Mutating a minibinder against a cyanobacterial BolA-like protein

The starting design is a 91-residue minibinder of helices and strands, and it has no settled place on its target, a BolA-like protein from Cyanophyceae. All structures and binding effects described here come from computed models of the complex and have not been measured.

Target sequence: MKNNLTKYAQMIQARLPDAQIFIHDVTGKENHFKAIVVSSEFVGKNLVEQHRIVNDSLQEHLLSKVLHSLALNTYTPEGWIKDPLSKAITKSSIYTLYSQSNE

Starting binder sequence: MSLAELVDARSLGGLRIAYSAPRANFLVSVRMRIRGRSRIRRYYFAVSEEDFDPLLDALARDAEVLSMRIYRLRRPVPPAEVERYVRRLEQ

Each candidate is built from the best design so far and compared with it. Residues belong to the binder unless identified as the target's.

The first candidate changes Arg69 to Ile and Ile70 to Leu, both in the binder's fourth strand. Predicted affinity falls. The binder has no reliable placement before or after, so contacts cannot explain the loss, and the starting design stays.

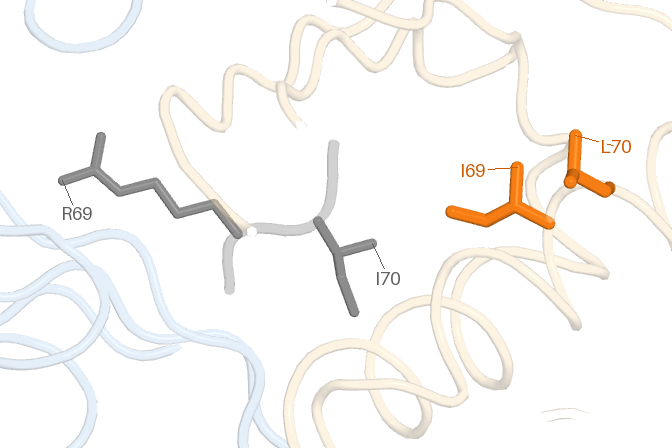
Arg69 to Ile and Ile70 to Leu, with the old binder laid onto the new pose and no target residue near enough to draw; close-ups show old side chains in gray, new ones in orange and target residues in blue. The close-ups each come from a single predicted structure, whose polar contacts are dashed; the description keeps to bonds found in a majority of the models.

Further along that strand, Arg72 to Trp is paired with Leu73 to Phe. The calculation favors the pair, and the binder now settles on the target. Trp72 lies against target Asn55, Leu58, Leu67 and Leu70, and its backbone hydrogen-bonds to that of target Ser69. Phe73 only grazes target His68. A large aromatic ring plausibly suits this leucine-rich patch better than a charged arginine, although neither mutation is tested alone. Both are carried forward.

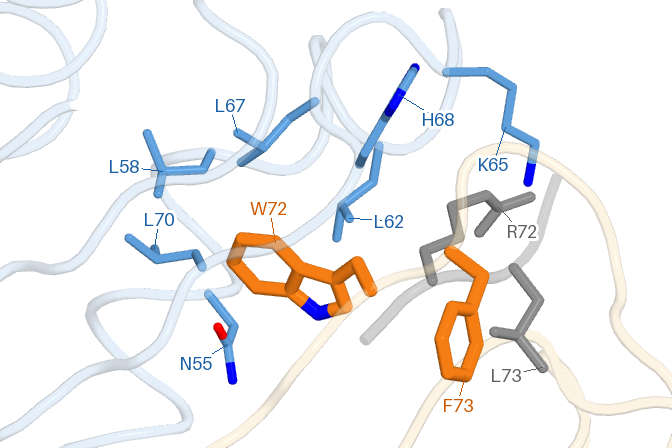
Arg72 to Trp and Leu73 to Phe, with target Asn55, Leu58, Leu62, Leu67, His68 and Leu70.

The next candidate combines Ile70 to Thr with Arg74 to Ala, in the loop after the strand. It is predicted to strengthen binding. Ile70 only brushed target His51, Asn55, Leu70 and Ala71, whereas Thr70 makes a hydrogen bond to target His51. Threonine keeps the branched shape that suits a strand and adds a hydroxyl. Arg74 lay against target Lys65 and His68, while Ala74 lightly touches target Leu63, Ser64, Val66 and His68. Removing a positive charge beside a lysine may also help. Both mutations are kept.

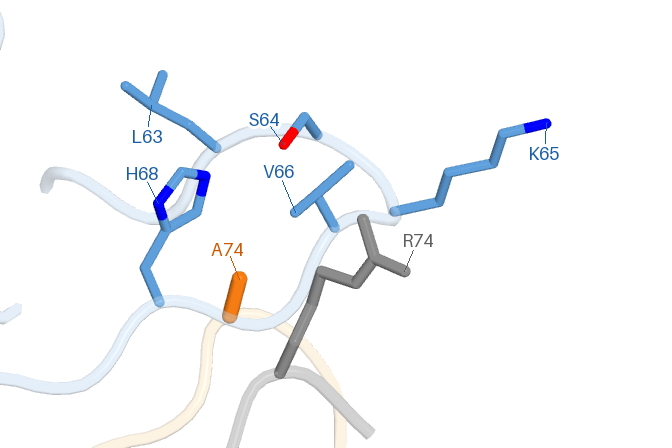
Arg74 to Ala, with target Leu63, Ser64, Lys65, Val66 and His68.

In the second strand, Phe26 to Trp is tried alone. Predicted affinity rises sharply. Phe26 had no consistent contact, but the larger ring reaches target Asn55 and Leu62. The fourth strand adjusts too: Thr70 nestles against target His51, and Trp72 gains contact with target Leu67 and Ser69 while losing it with target Leu70. Arg69 is no longer close to the like-charged target Lys34, and Tyr85 loses a hydrogen bond to target Ser69. The gain belongs to this mutation, though it may come partly through those adjustments. This becomes the best design so far.

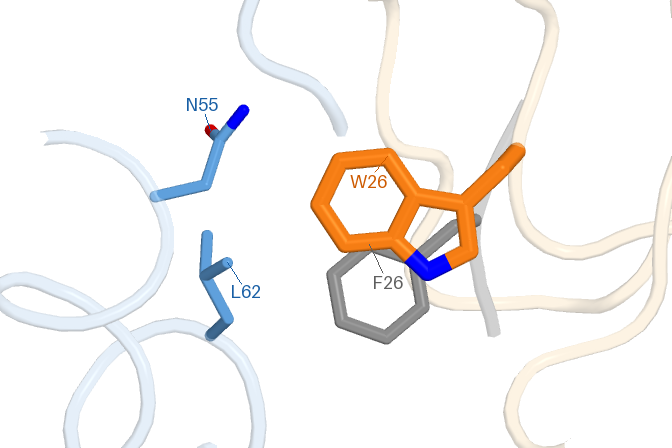
Phe26 to Trp, with target Asn55 and Leu62.

Phe52 to Gln and Asp57 to Glu, in the second helix, come together with Phe73 to Asn. The calculation strongly disfavors them. Asp57 formed a salt bridge with target Arg52, which Glu57 hardly reaches despite having the same charge. The light contacts of position 52 with target Asn55, and of position 73 with target His68 and Ser69, persist. The broken salt bridge is the visible loss, but replacing two aromatic residues with polar ones could also unsettle the binder itself. The candidate is dropped.

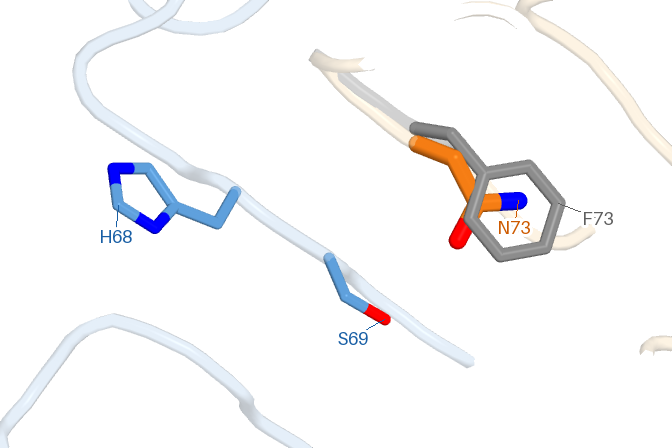
Phe73 to Asn, with target His68 and Ser69.

Another candidate carries Leu59 to Lys in the second helix, Trp72 to Val and Ala74 to Leu. Predicted affinity drops steeply, and the binder loses its defined position. Leu59 only skimmed target Val48, but Trp72 covered target Leu62, Leu67, His68 and Ser69, and Ala74 sat against target His68. The backbones of Trp72 and Ala74 also hydrogen-bonded to those of target Leu70 and His68, respectively, pairing the binder's strand with the target's. Valine offers far less surface than tryptophan, and leucine may crowd the alanine's site. None of these mutations is kept.

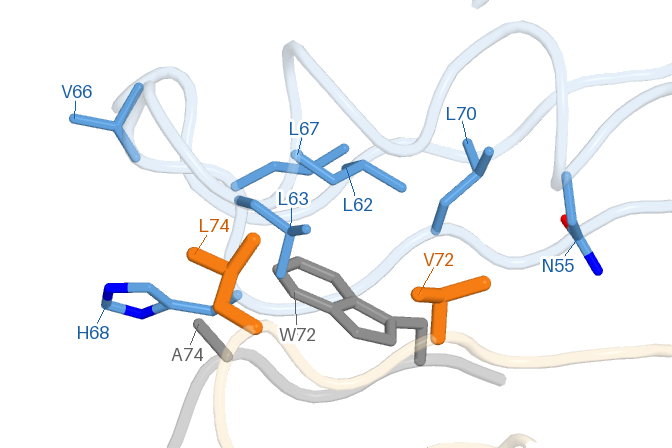
Trp72 to Val and Ala74 to Leu, with target Asn55, Leu62, Leu63, Leu67, His68 and Leu70.

Asp57 to Tyr, Met68 to Thr and Thr70 to Phe are tried next. They are predicted to weaken binding greatly, and no dependable pose remains. Tyrosine cannot replace the salt bridge from Asp57 to target Arg52. Met68, in the fourth strand, rested against target Leu47, Val48 and His51, which a short threonine would struggle to span. Phenylalanine lacks the hydroxyl with which Thr70 hydrogen-bonded to target His51 and Asn55. Any of these losses could matter, and the candidate is set aside.

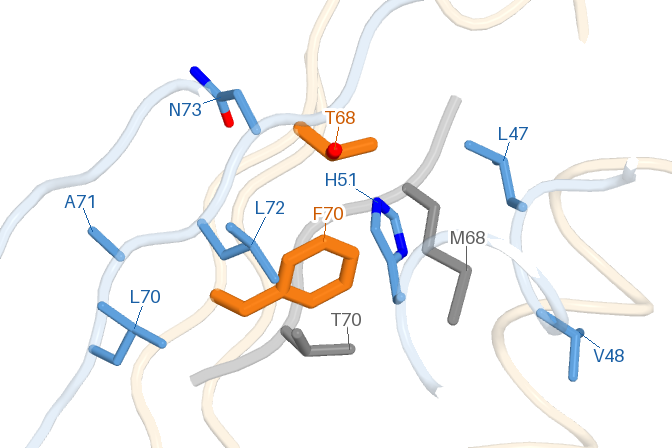
Thr70 to Phe and Met68 to Thr, with target Leu47, Val48, His51, Leu70, Ala71, Leu72 and Asn73.

With Met68 to Tyr and Trp72 to Leu, predicted affinity falls a long way. The binder again cannot be placed with confidence. Both new residues can make hydrophobic contacts, so shape probably matters here: a rigid tyrosine may not fit against target Leu47, Val48 and His51 as flexible methionine does, and leucine covers less of the patch around target Leu62 and Leu67. Met68 and Trp72 stay.

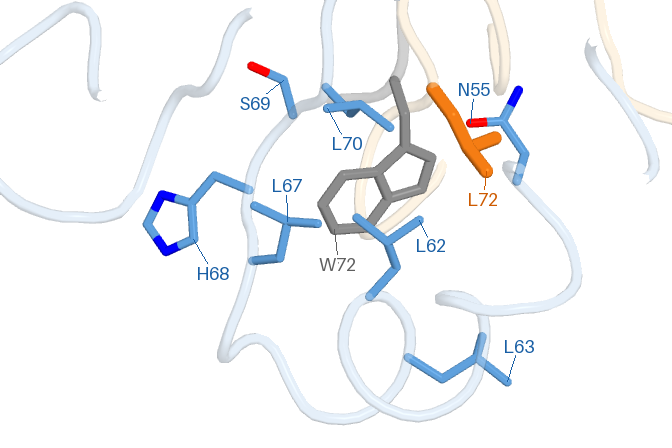
Trp72 to Leu, with target Asn55, Leu62, Leu63, Leu67, His68, Ser69 and Leu70.

Arg69 to Lys together with Trp72 to Arg is heavily disfavored by the calculation. Lys69 still lies against target Asn73 but lacks the arginine's hydrogen bond to it. Arg72 makes only glancing contact with target Leu63, His68, Ser69 and Leu70, and the backbone bond to target Leu70 is gone. Trp26 also loses target Leu62, while Tyr85 regains its bond to target Ser69. The wider disruption suggests that Trp72 helps seat this part of the interface. The pair is discarded.

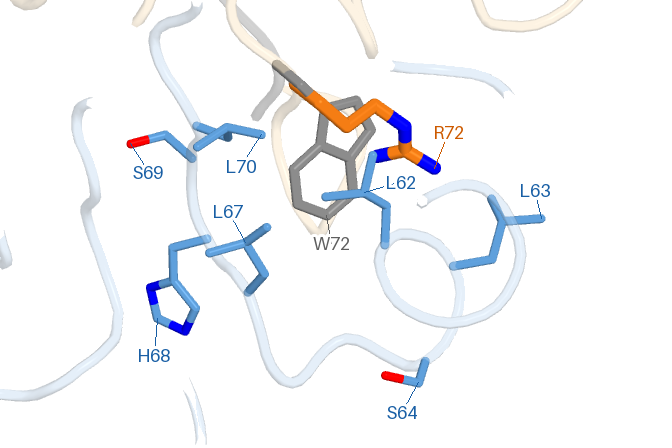
Trp72 to Arg, with target Leu62, Leu63, Leu67, His68, Ser69 and Leu70.

Ile40 to Val, in a loop, leaves predicted affinity essentially unchanged. Neither residue makes lasting contact with the target, so removing a methyl group here has little to affect. Ile40 is retained.

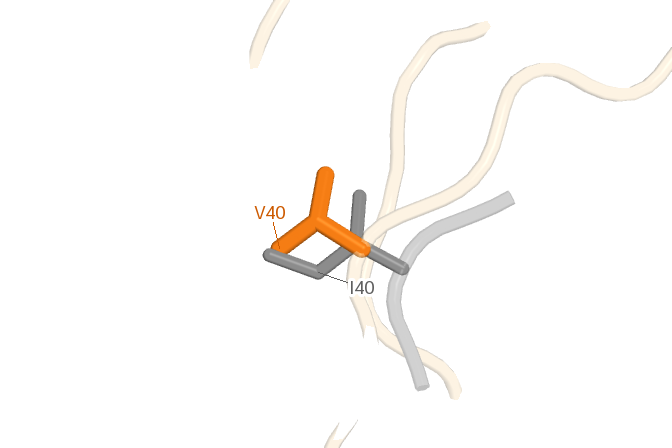
Ile40 to Val, with no target residue near enough to draw.

The following candidate has Trp26 to Leu, Arg69 to Thr and Tyr71 to Ile. The calculation finds it about level with the best design so far. Thr69 preserves both the contact and the hydrogen bond with target Asn73, and Ile71 lies against target Ala71 as the tyrosine did. Leu26 loses the tryptophan's contacts with target Asn55 and Leu62. Elsewhere, Trp72 takes up contact and a hydrogen bond with target Asn55, and the Met68 backbone bonds to target Asn73. Ala60 leaves target Val48, and Thr70 loses its close fit with target His51 and its bond to target Asn55. These exchanges may offset one another, so Trp26 appears replaceable in this setting. The mutations are not carried forward.

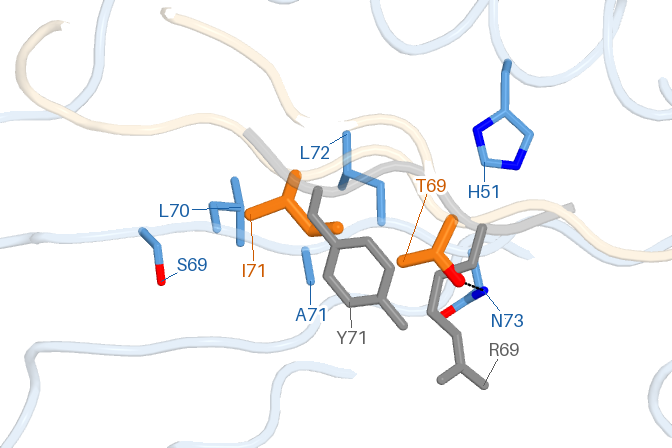
Arg69 to Thr and Tyr71 to Ile, with target His51, Ser69, Leu70, Ala71, Leu72 and Asn73.

Asp53 to Ser in the second helix is joined by Val65 to Ile and Arg69 to Leu in the fourth strand. Predicted binding is much weaker, and the pose becomes uncertain. Asp53 had a salt bridge to target Arg52, though it also sat near the like-charged target Asp56. Val65 touched target Leu47, where a larger residue might crowd, and the leucine side chain cannot hydrogen-bond to target Asn73. The causes cannot be separated, and the candidate is dropped.

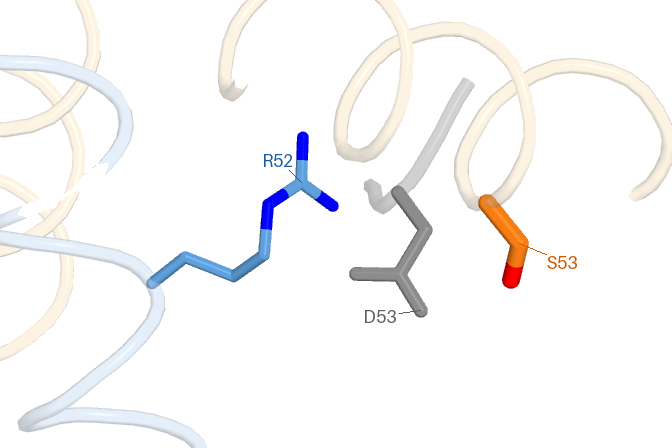
Asp53 to Ser, with the variant laid onto the earlier design's pose beside target Arg52.

Next come Ala60 to Gln, in the second helix, and Thr70 to Met. Predicted affinity declines sharply. Gln60 keeps the contact with target Val48 and adds target Glu49. Met70 still touches target His51 and pairs its backbone with target Leu72, but the hydrogen bonds to target His51 and Asn55 disappear. Arg69 also moves near target Lys34, Trp72 loses target Ser69, and Asp53 moves away from target Asp56. The missing hydroxyl is a likely contributor to the decline, and neither mutation is kept.

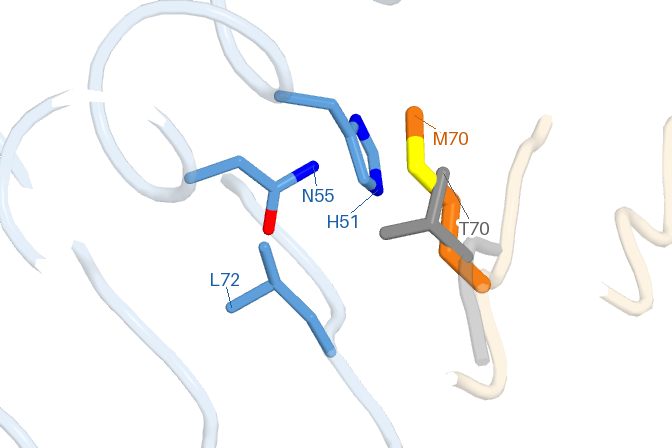
Thr70 to Met, with target His51, Asn55 and Leu72.

Thr70 to Val with Trp72 to Arg is predicted to weaken binding severely. Valine has nearly the shape of threonine and keeps the contact with target His51 and the backbone pairing, but loses the side-chain hydrogen bonds. Arg72 again only brushes the target and loses the backbone bond to target Leu70. A new backbone hydrogen bond between Asp53 and target Arg52 does not appear to compensate. Because Arg72 also featured in an earlier large loss, the cost of Val70 alone is unknown. The pair is not adopted.

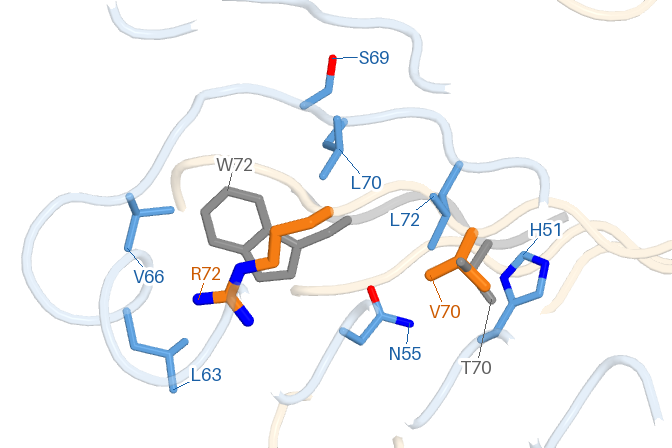
Trp72 to Arg and Thr70 to Val, with target His51, Asn55, Leu63, Ser69, Leu70 and Leu72.

Glu49 to Leu, Asp53 to Trp and Ala60 to Asp all lie in the second helix. Together they are favored by the calculation. Leu49 reaches target Leu63, where the glutamate had no stable contact. Trp53 gives up the salt bridge but removes the like-charge pairing with target Asp56, and spreads across target Arg52, Asn55, Asp56 and Gln59. A broad ring can cover such polar side chains along their length. Asp60 stays against target Val48 and adds a hydrogen bond to target Asn46. Ala74 gains contact with target Lys65, while Trp72 eases away from target Leu67. Each mutation adds contact, so none can take sole credit, and all are carried forward.

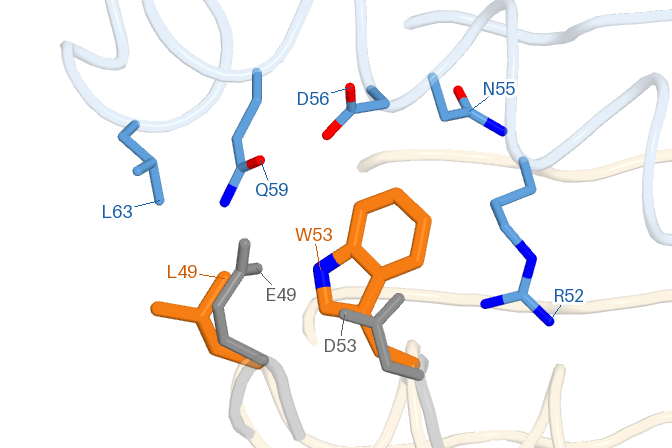
Asp53 to Trp and Glu49 to Leu, with target Arg52, Asn55, Asp56, Gln59 and Leu63.

Ile40 to Val returns, now with Ser67 to Glu in the fourth strand. Predicted affinity holds about steady. Position 40 still has no consistent contact, and Glu67 grazes target Leu47 just as the serine did. Neither mutation is kept.

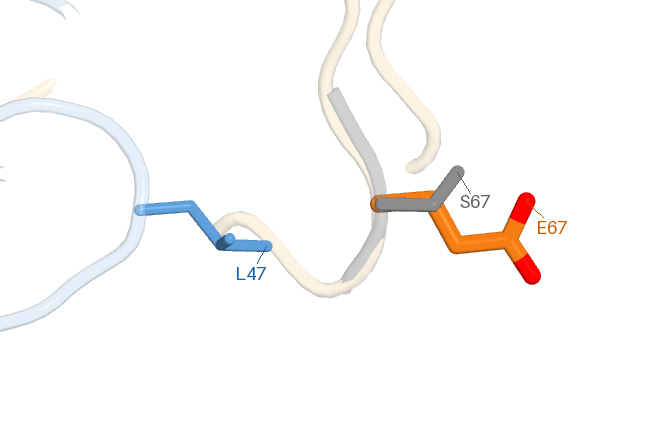
Ser67 to Glu, with target Leu47.

The best design overall carries Phe26 to Trp, Glu49 to Leu, Asp53 to Trp, Ala60 to Asp, Ile70 to Thr, Arg72 to Trp, Leu73 to Phe and Arg74 to Ala. Its interface is confidently modelled, and its predicted binding is far stronger than that of the starting design.

Final binder sequence: MSLAELVDARSLGGLRIAYSAPRANWLVSVRMRIRGRSRIRRYYFAVSLEDFWPLLDALDRDAEVLSMRTYWFARPVPPAEVERYVRRLEQ

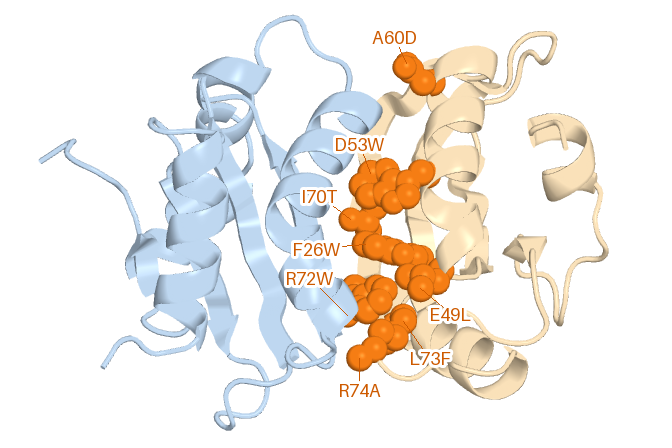
The whole final complex, with the target in pale blue, the binder in pale orange and the side chains that differ from the start as orange spheres.

Against this target, the predictions favor a binder strand that pairs with the target's backbone at His68, Leu70 and Leu72. Along it, they favor flexible, hydrophobic Met68 against target Leu47, Val48 and His51, the hydroxyl of Thr70 at target His51 and Asn55, a large aromatic Trp72 by target Leu62, and a small Ala74. Trp26 adds cover over target Asn55 and Leu62, though leucine is tolerated there alongside other changes. On the neighboring helix, the predictions favor hydrophobic Leu49 at target Leu63, broad Trp53 across the target's polar helix face, and short acidic Asp57 and Asp60 toward target Arg52 and Asn46.

The changes to avoid, as predicted from combined mutations, are shrinking or charging Trp72, removing the Thr70 hydroxyl, and replacing Met68 or Asp57. Positions 40 and 67 make little difference with the residues tried.